# Mutating a minibinder against a GIY-YIG nuclease family protein

The target is a GIY-YIG nuclease family protein from Telmatospirillum.

Target sequence: MTLRFWKKDEPPLPPGDEPSDIGWQRDERGYYQRLLRLRPQSSGLDGVGGVYVMWHRGVHPKWIYVGATDDLAQAIGDARDSERVLSYEAYGCVYVTWALVRKEYQSGVVAYLRDTLAPEIDDVFPADRIAMDATPIPVLPPG

Starting binder sequence: SSEEEERAAAAAAGEDDAAARALAAYLRQRKQQQQYGQQGGNSPLYLSEEELLRLQQLLQKRRLQKQKQQ

Folding the sequences together gives this model.
Amino acid sequence: MTLRFWKKDEPPLPPGDEPSDIGWQRDERGYYQRLLRLRPQSSGLDGVGGVYVMWHRGVHPKWIYVGATDDLAQAIGDARDSERVLSYEAYGCVYVTWALVRKEYQSGVVAYLRDTLAPEIDDVFPADRIAMDATPIPVLPPG
Amino acid sequence: SSEEEERAAAAAAGEDDAAARALAAYLRQRKQQQQYGQQGGNSPLYLSEEELLRLQQLLQKRRLQKQKQQ
Repeated sequence: MTLRFWKKDEPPLPPGDEPSDIGWQRDERGYYQRLLRLRPQSSGLDGVGGVYVMWHRGVHPKWIYVGATDDLAQAIGDARDSERVLSYEAYGCVYVTWALVRKEYQSGVVAYLRDTLAPEIDDVFPADRIAMDATPIPVLPPG
Repeated sequence: SSEEEERAAAAAAGEDDAAARALAAYLRQRKQQQQYGQQGGNSPLYLSEEELLRLQQLLQKRRLQKQKQQ
């Protein structure tokens, strides 16, 4: 006889293998924001956690980075100051988006997205909070 | 009409709160999924009730701080 506390109406994973739509943020015109045009100090994102994704648009667009943080303003600010991230502006504009995701599942979302998008930067930024052994949780990428 | 366009652009840039916009979009999406066939089945990835309350309180605190500074 075993207790099953995971049955307390909080299953962490979506049903089946269908990726979830987690609502990637766009501006008020429906476009994704350019990293360099997003001002972290005035964005209101201080202390707001979530999953975030960066990519560039050029002749061969690439995903740059997938992460999760407790402070999106700090993460975006750090990315704007990163020479590794900024080097991708040479290929085309760098874009960023984020999604509000329950904290205990953020690492699983990142794991899935890193597996499927193969971003160019595959280490973890210091401001991020990612468990490296998380079970992947399928989600739709920005798109 | 040039002045109106500049004021509209300045208001949008100066009053653009990405966190508030994100919360509004999140609530709209959650409500739509609940209405269109997600009977009792919010996505498990949506914020917990505690996280949502914390975000709402954070945004309210910031709005009060902006009013105090003005």

Every structure and every effect on binding described here comes from computation, not experiment.

## p.Ala22Thr

Binder Ala22, in helix 2, rests against target Gln25. How is the thermodynamic favourability of binding affected by p.Ala22Thr?

Prediction: It goes up sharply. Thr22 hydrogen-bonds to target Gln25 and Trp98 and packs against Leu100, while binder Ala19 gains a backbone hydrogen bond with target Ser43. Threonine's hydroxyl and methyl groups probably suit this partly polar, partly greasy patch. This design becomes the parent, the best so far, on which further mutations are made.

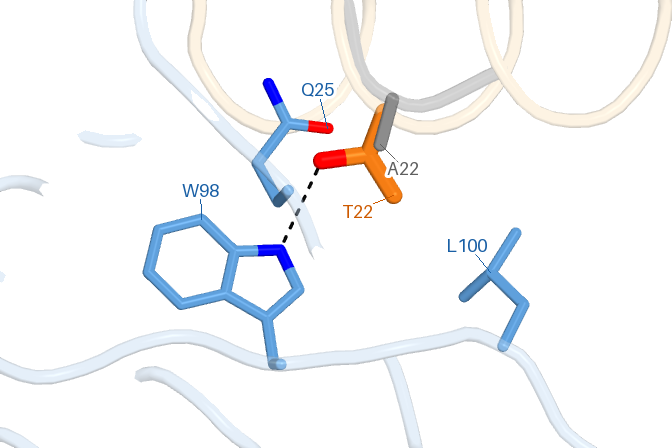
p.Ala22Thr with target Gln25, Trp98 and Leu100; the old side chain is gray, the new one orange and the target's residues blue. The close-ups each come from a single predicted structure, whose polar contacts are dashed; the text follows the consensus of the predictions, so the two can differ.

## p.Leu58Tyr and p.Arg62Tyr

In binder helix 3, Leu58 touches target Gly47. Binder Arg62 lies against target Gly44 and Asp46, holding Asp46 by a salt bridge and a hydrogen bond to its backbone. Should I expect p.Leu58Tyr with p.Arg62Tyr to leave binding intact, or change it?

Prediction: Change it, much for the worse. Both tyrosines hydrogen-bond to the target backbone, Tyr58 at Gly44 and Asp46 and Tyr62 at Ser42 and Gly44. However, the salt bridge disappears, as does binder Gln29's bond to target Asp21. Lost charge pairing or added bulk may be responsible, but the mutations cannot be judged separately. The parent stays.

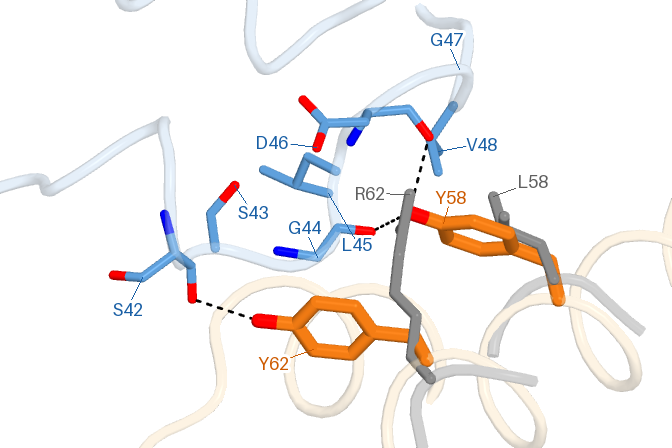
p.Leu58Tyr and p.Arg62Tyr beside the target stretch from Ser42 to Val48.

## p.Arg62Trp

Binder Arg62 pairs with target Asp46 and touches Gly44. Does p.Arg62Trp improve complementarity at the interface?

Prediction: No, binding worsens greatly, and the binder cannot be placed reliably. Together with the tyrosine design, this suggests that a neutral ring is a poor substitute for a flexible positive side chain beside target Asp46. The mutation is dropped.

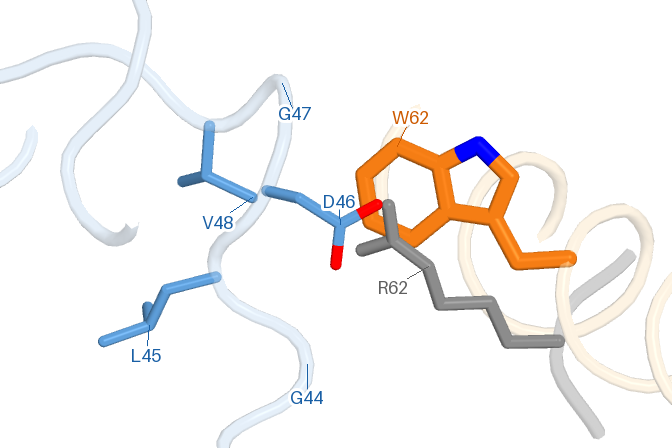
p.Arg62Trp, overlaid on the parent's pose, near target Gly44, Asp46 and Gly47.

## p.Glu49Arg

Binder Glu49, in helix 3, makes no lasting contact with the target. What happens to affinity when p.Glu49Arg is introduced?

Prediction: Affinity holds about steady. Arg49 finds no partner either, which probably explains why reversing the charge matters little. Binder Arg62 stops touching target Gly44 at no apparent cost. The parent stays.

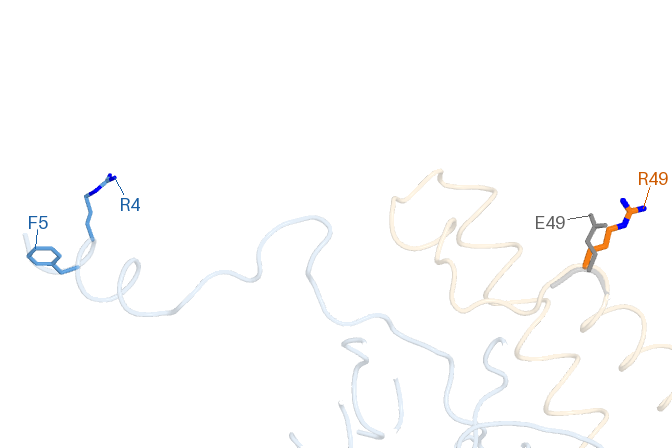
p.Glu49Arg with target Arg4 and Phe5.

## p.Gln39His and p.Leu59Gln

Binder Gln39, in a loop, has no stable target contact, and binder Leu59 in helix 3 only grazes target Gly44. So if I introduce p.Gln39His and p.Leu59Gln, does binding go down?

Prediction: No, it holds roughly steady. Neither new residue engages the target, so both positions seem peripheral. Contacts shift elsewhere, including a new hydrogen bond from binder Arg54 to the backbone of target Gly47, without net benefit. Neither mutation is kept.

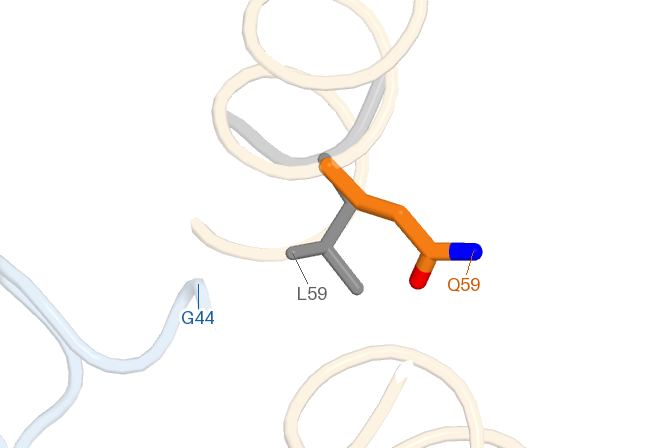
p.Leu59Gln beside target Gly44.

## p.Arg30Tyr

Binder Arg30, in helix 2, has no regular partner on the target. How is the thermodynamic favourability of binding affected by p.Arg30Tyr?

Prediction: It goes down steeply, and no dependable binding arrangement emerges. The contacts do not explain this, though an effect on the binder's own fold is possible. The parent stays.

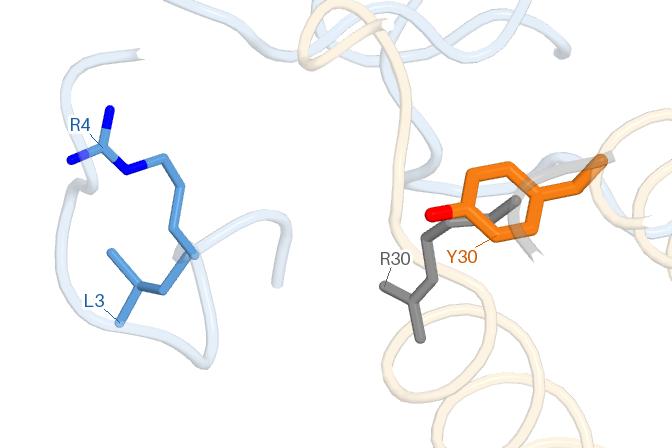
p.Arg30Tyr with target Leu3 and Arg4.

## p.Glu49Tyr

Binder Glu49 still has no consistent contact with the target. Should I expect p.Glu49Tyr to leave binding intact, or change it?

Prediction: Change it, greatly for the worse, leaving the binder's position uncertain. Arginine is tolerated here, so losing the negative charge is an unlikely cause. The aromatic ring may be the problem, although no contact shows why. The mutation is discarded.

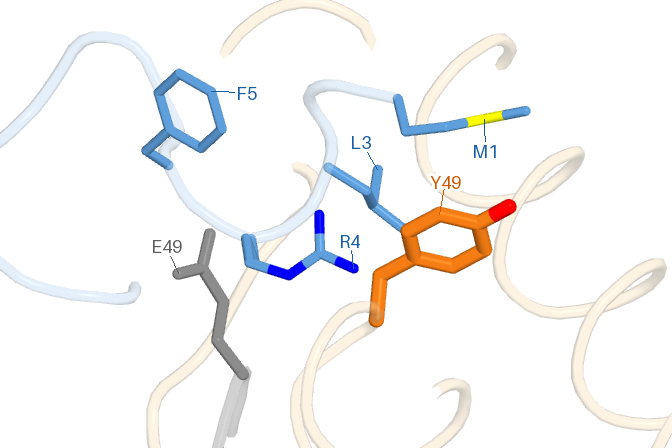
p.Glu49Tyr, overlaid on the parent's pose, with target Met1, Leu3, Arg4 and Phe5.

## p.Gln34Leu

Binder Gln34, in helix 2, does not engage the target. Does p.Gln34Leu improve complementarity at the interface?

Prediction: No, binding is essentially unchanged. Leu34 also stays out of contact, and both residues sit comfortably in helices, so there is probably little to gain or lose. The parent stays.

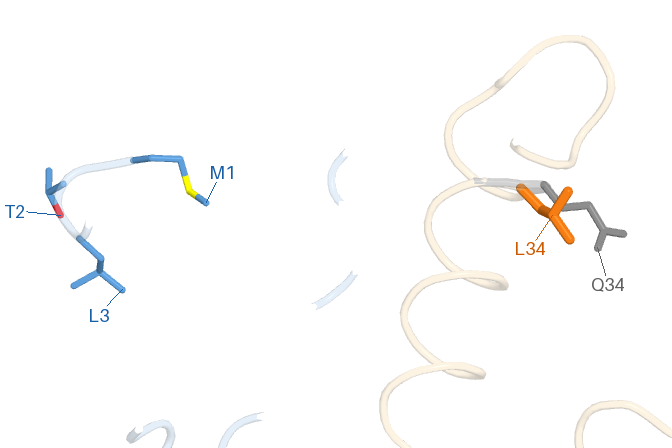
p.Gln34Leu with target Met1, Thr2 and Leu3.

## p.Pro44Gly

Binder Pro44, in the loop before helix 3, hydrogen-bonds through its backbone to target Arg102 and packs against Tyr105. What happens to affinity when p.Pro44Gly is introduced?

Prediction: Affinity holds about steady, even though Gly44 only brushes those two target residues. The proline ring appears dispensable, perhaps because neighbouring binder residues also hold target Arg102. The mutation is not kept.

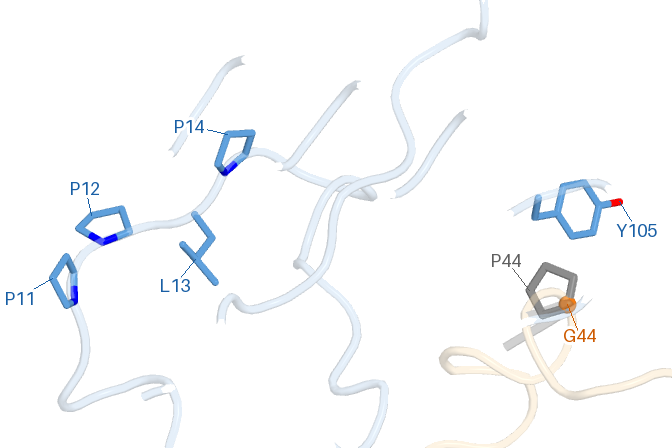
p.Pro44Gly with target Pro11 to Pro14 and Tyr105.

## p.Leu52Phe

Binder Leu52, in helix 3, makes no persistent target contact. So if I introduce p.Leu52Phe, does binding go down?

Prediction: Yes, it drops substantially. Phe52 does not engage the target either. Elsewhere, binder Ala19 loses its packing on target Leu45 and binder Arg62 its packing on target Asp46, while binder Gln29 settles against target Asp21. The larger ring may shift the binder's helices, an indirect effect that the contacts cannot confirm. The parent stays.

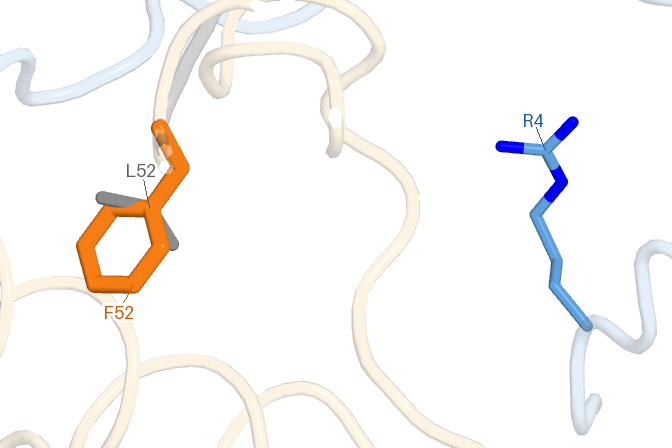
p.Leu52Phe with target Arg4.

## p.Gln39Leu

Binder loop residue Gln39 has no settled partner on the target. How is the thermodynamic favourability of binding affected by p.Gln39Leu?

Prediction: It is largely unaffected. Like histidine before it, leucine makes no lasting contact here, suggesting a permissive position. The mutation is not carried forward.

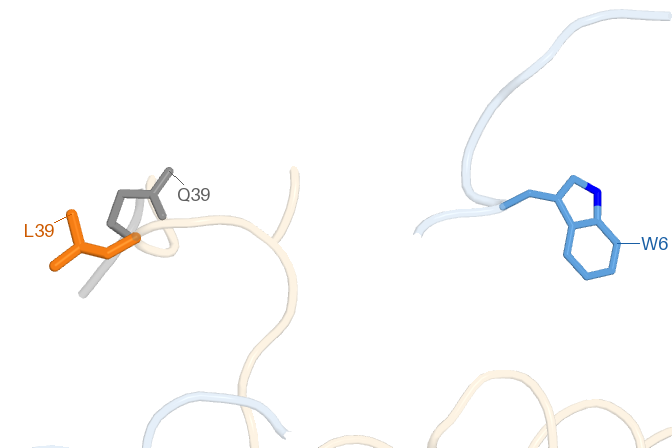
p.Gln39Leu with target Trp6.

## p.Asp17Thr and p.Pro44Ala

Binder Asp17, in the loop before helix 2, skims target Ser43 and Gly44. Binder Pro44 bonds through its backbone to target Arg102 and leans on Tyr105. Should I expect p.Asp17Thr with p.Pro44Ala to leave binding intact, or change it?

Prediction: Change it, for the better. Thr17 lightly touches target Ser42 and Ser43. Ala44 keeps the bond to target Arg102 but loses Tyr105, and binder Asn42 gains packing on target Pro15. The binder's loops may settle more favourably, but the contacts offer no clear cause and neither mutation can be credited alone. This design becomes the parent.

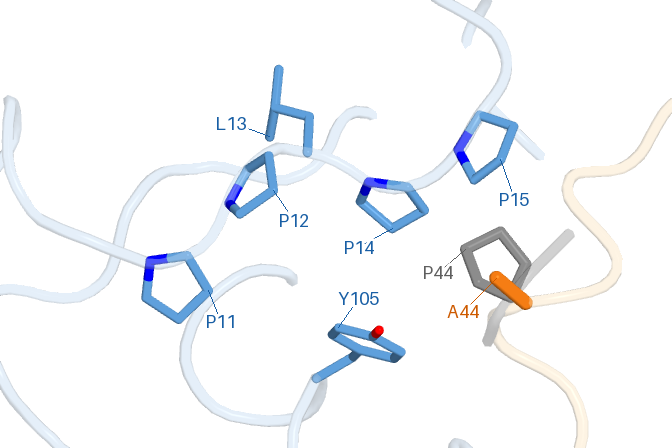
p.Pro44Ala with target Pro11 to Pro15 and Tyr105.

## p.Ala18Pro

Binder Ala18, at the start of helix 2, packs against target Ser43 and Trp98 and shares a backbone hydrogen bond with Ser43. Does p.Ala18Pro improve complementarity at the interface?

Prediction: No, binding is about the same. Pro18 keeps the packing but, having no amide hydrogen, loses the bond. Binder Asn42 also leaves target Pro15. Proline often fits well at the start of a helix, which may offset these losses. The parent stays.

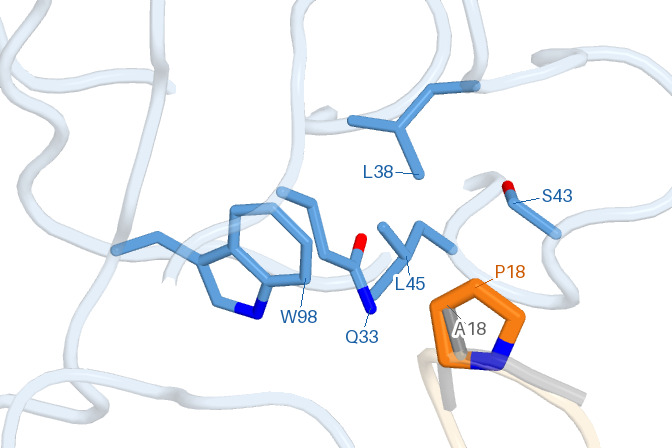
p.Ala18Pro with target Ser43, Leu45 and Trp98.

## p.Thr22Ala

In this parent, binder Thr22 packs against target Gln25 and Leu100 and hydrogen-bonds to Trp98. What happens to affinity when p.Thr22Ala is introduced?

Prediction: Affinity falls. Ala22 reaches only target Gln25, and binder Asn42 loses touch with target Pro15. The reversal supports the inference that threonine earns its place through the bond to target Trp98 and the packing on Leu100. Thr22 is retained.

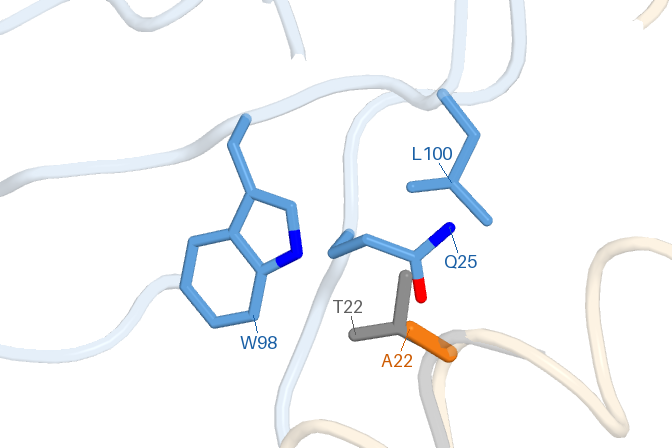
p.Thr22Ala with target Gln25, Trp98 and Leu100.

## p.Gln29Arg and p.Gln56Arg

Binder Gln29, in helix 2, hydrogen-bonds to the backbone of target Asp21, while binder Gln56 in helix 3 has no stable target contact. So if I introduce p.Gln29Arg and p.Gln56Arg, does binding go down?

Prediction: No, it holds about steady. Arg29 preserves the bond and adds packing on target Ile22 and Gly23, while Arg56 stays unengaged. Either hydrogen-bond donor seems adequate at binder position 29. Neither mutation is kept.

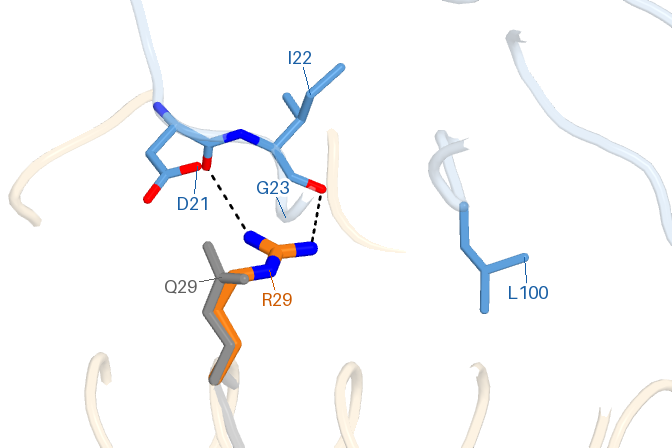
p.Gln29Arg with target Asp21, Ile22, Gly23 and Leu100.

## p.Ala19Ile

Binder Ala19, in helix 2, shares a backbone hydrogen bond with target Ser43 and nestles against Gly44 and Leu45. How is the thermodynamic favourability of binding affected by p.Ala19Ile?

Prediction: It goes down. Ile19 keeps those contacts and also reaches target Val48, and packing increases elsewhere, so no lost contact accounts for the result. A branched side chain may crowd a spot where the two backbones come close. The parent stays.

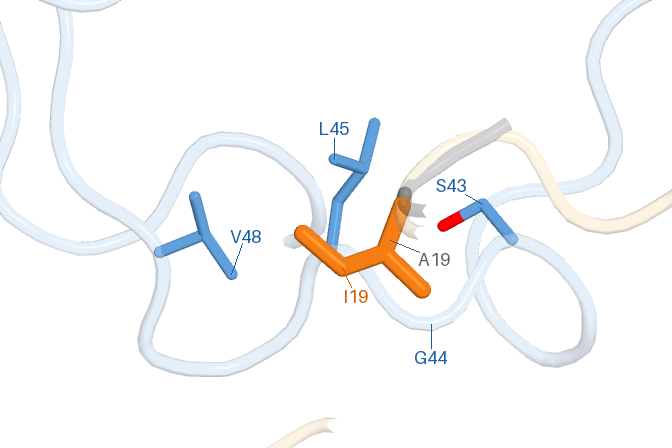
p.Ala19Ile with target Ser43, Gly44, Leu45 and Val48.

## p.Ala24Val

Binder Ala24, in helix 2, lies away from the target. Should I expect p.Ala24Val to leave binding intact, or change it?

Prediction: Leave it more or less intact. Val24 is also out of reach, which probably explains why the extra bulk matters little. The mutation is not kept.

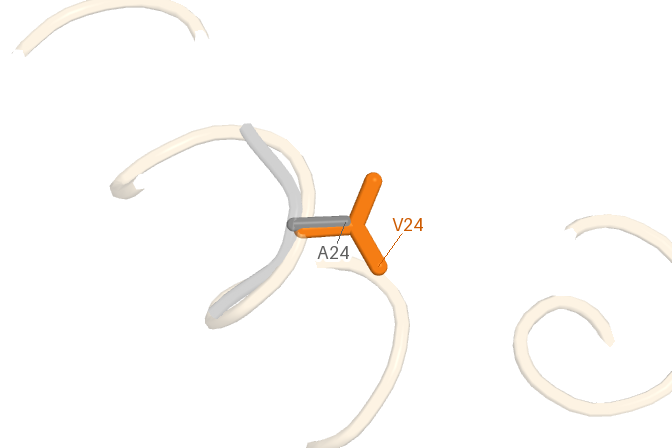
p.Ala24Val, with no target residue near enough to be drawn.

## p.Ala18Pro and p.Gln34Arg

In helix 2, binder Ala18 touches target Trp98 and Ser43 and shares a backbone bond with the latter, while binder Gln34 has no target partner. Does p.Ala18Pro with p.Gln34Arg improve complementarity at the interface?

Prediction: No, binding is virtually unchanged. Pro18 gives up the hydrogen bond but packs against target Leu38, Ser43, Leu45 and Trp98. Arg34 stays unengaged, and binder Asn42 leaves target Pro15. The result fits the tolerance already seen at both mutated positions. The parent stays.

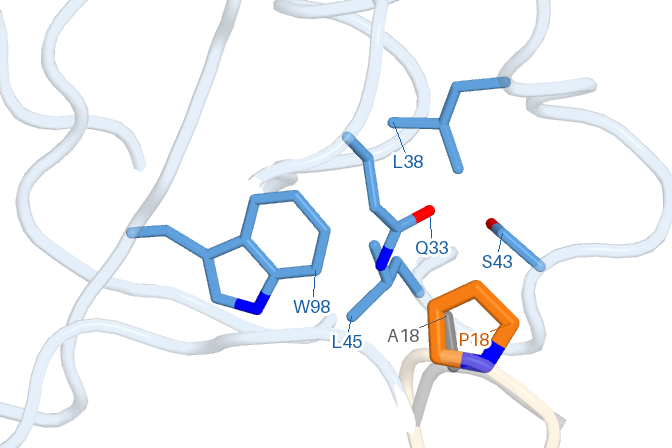
p.Ala18Pro with target Leu38, Ser43, Leu45 and Trp98.

## The best design

The best design carries p.Asp17Thr, p.Ala22Thr and p.Pro44Ala. It is predicted to bind far better than the starting binder, with a confidently modelled interface.

Final binder sequence: SSEEEERAAAAAAGEDTAAARTLAAYLRQRKQQQQYGQQGGNSALYLSEEELLRLQQLLQKRRLQKQKQQ

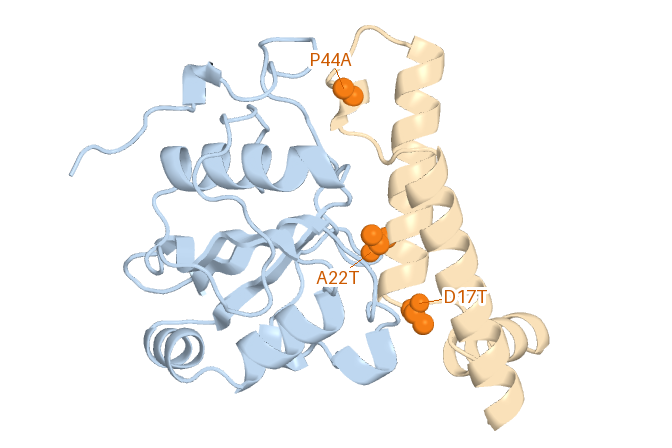
The whole final complex, with the target pale blue, the binder pale orange and the side chains that differ from the start as orange spheres.

## What this target wants from a binder

The predictions favour threonine at binder position 22, where it can hydrogen-bond to target Trp98 and pack against Gln25 and Leu100. Along the same helix, they favour alanine at 19 against target Ser43 to Leu45, alanine or proline at 18, and a donor such as glutamine or arginine at 29 for the backbone of target Asp21. In helix 3, they favour arginine at 62 beside target Asp46. Thr17 and Ala44 in the binder's loops are favoured as a pair.

Other modelled contacts are never tested by mutation. The binder backbone from 44 to 46 hydrogen-bonds to target Arg102, and binder Arg21 pairs with target Glu28. Hydrophobic binder side chains supply packing: Tyr26 on target Leu100, Leu45 on target Tyr105 and Ile137, Leu47 on target Leu100 and Val101, and Leu55 on target Val48.

The predictions disfavour isoleucine at binder position 19 and new aromatic rings at 30, 49, 52 and 62, with tyrosine at 58 suspect only as part of a pair. Binder positions 24, 34 and 39 tolerate the mutations tried but offer no predicted gain.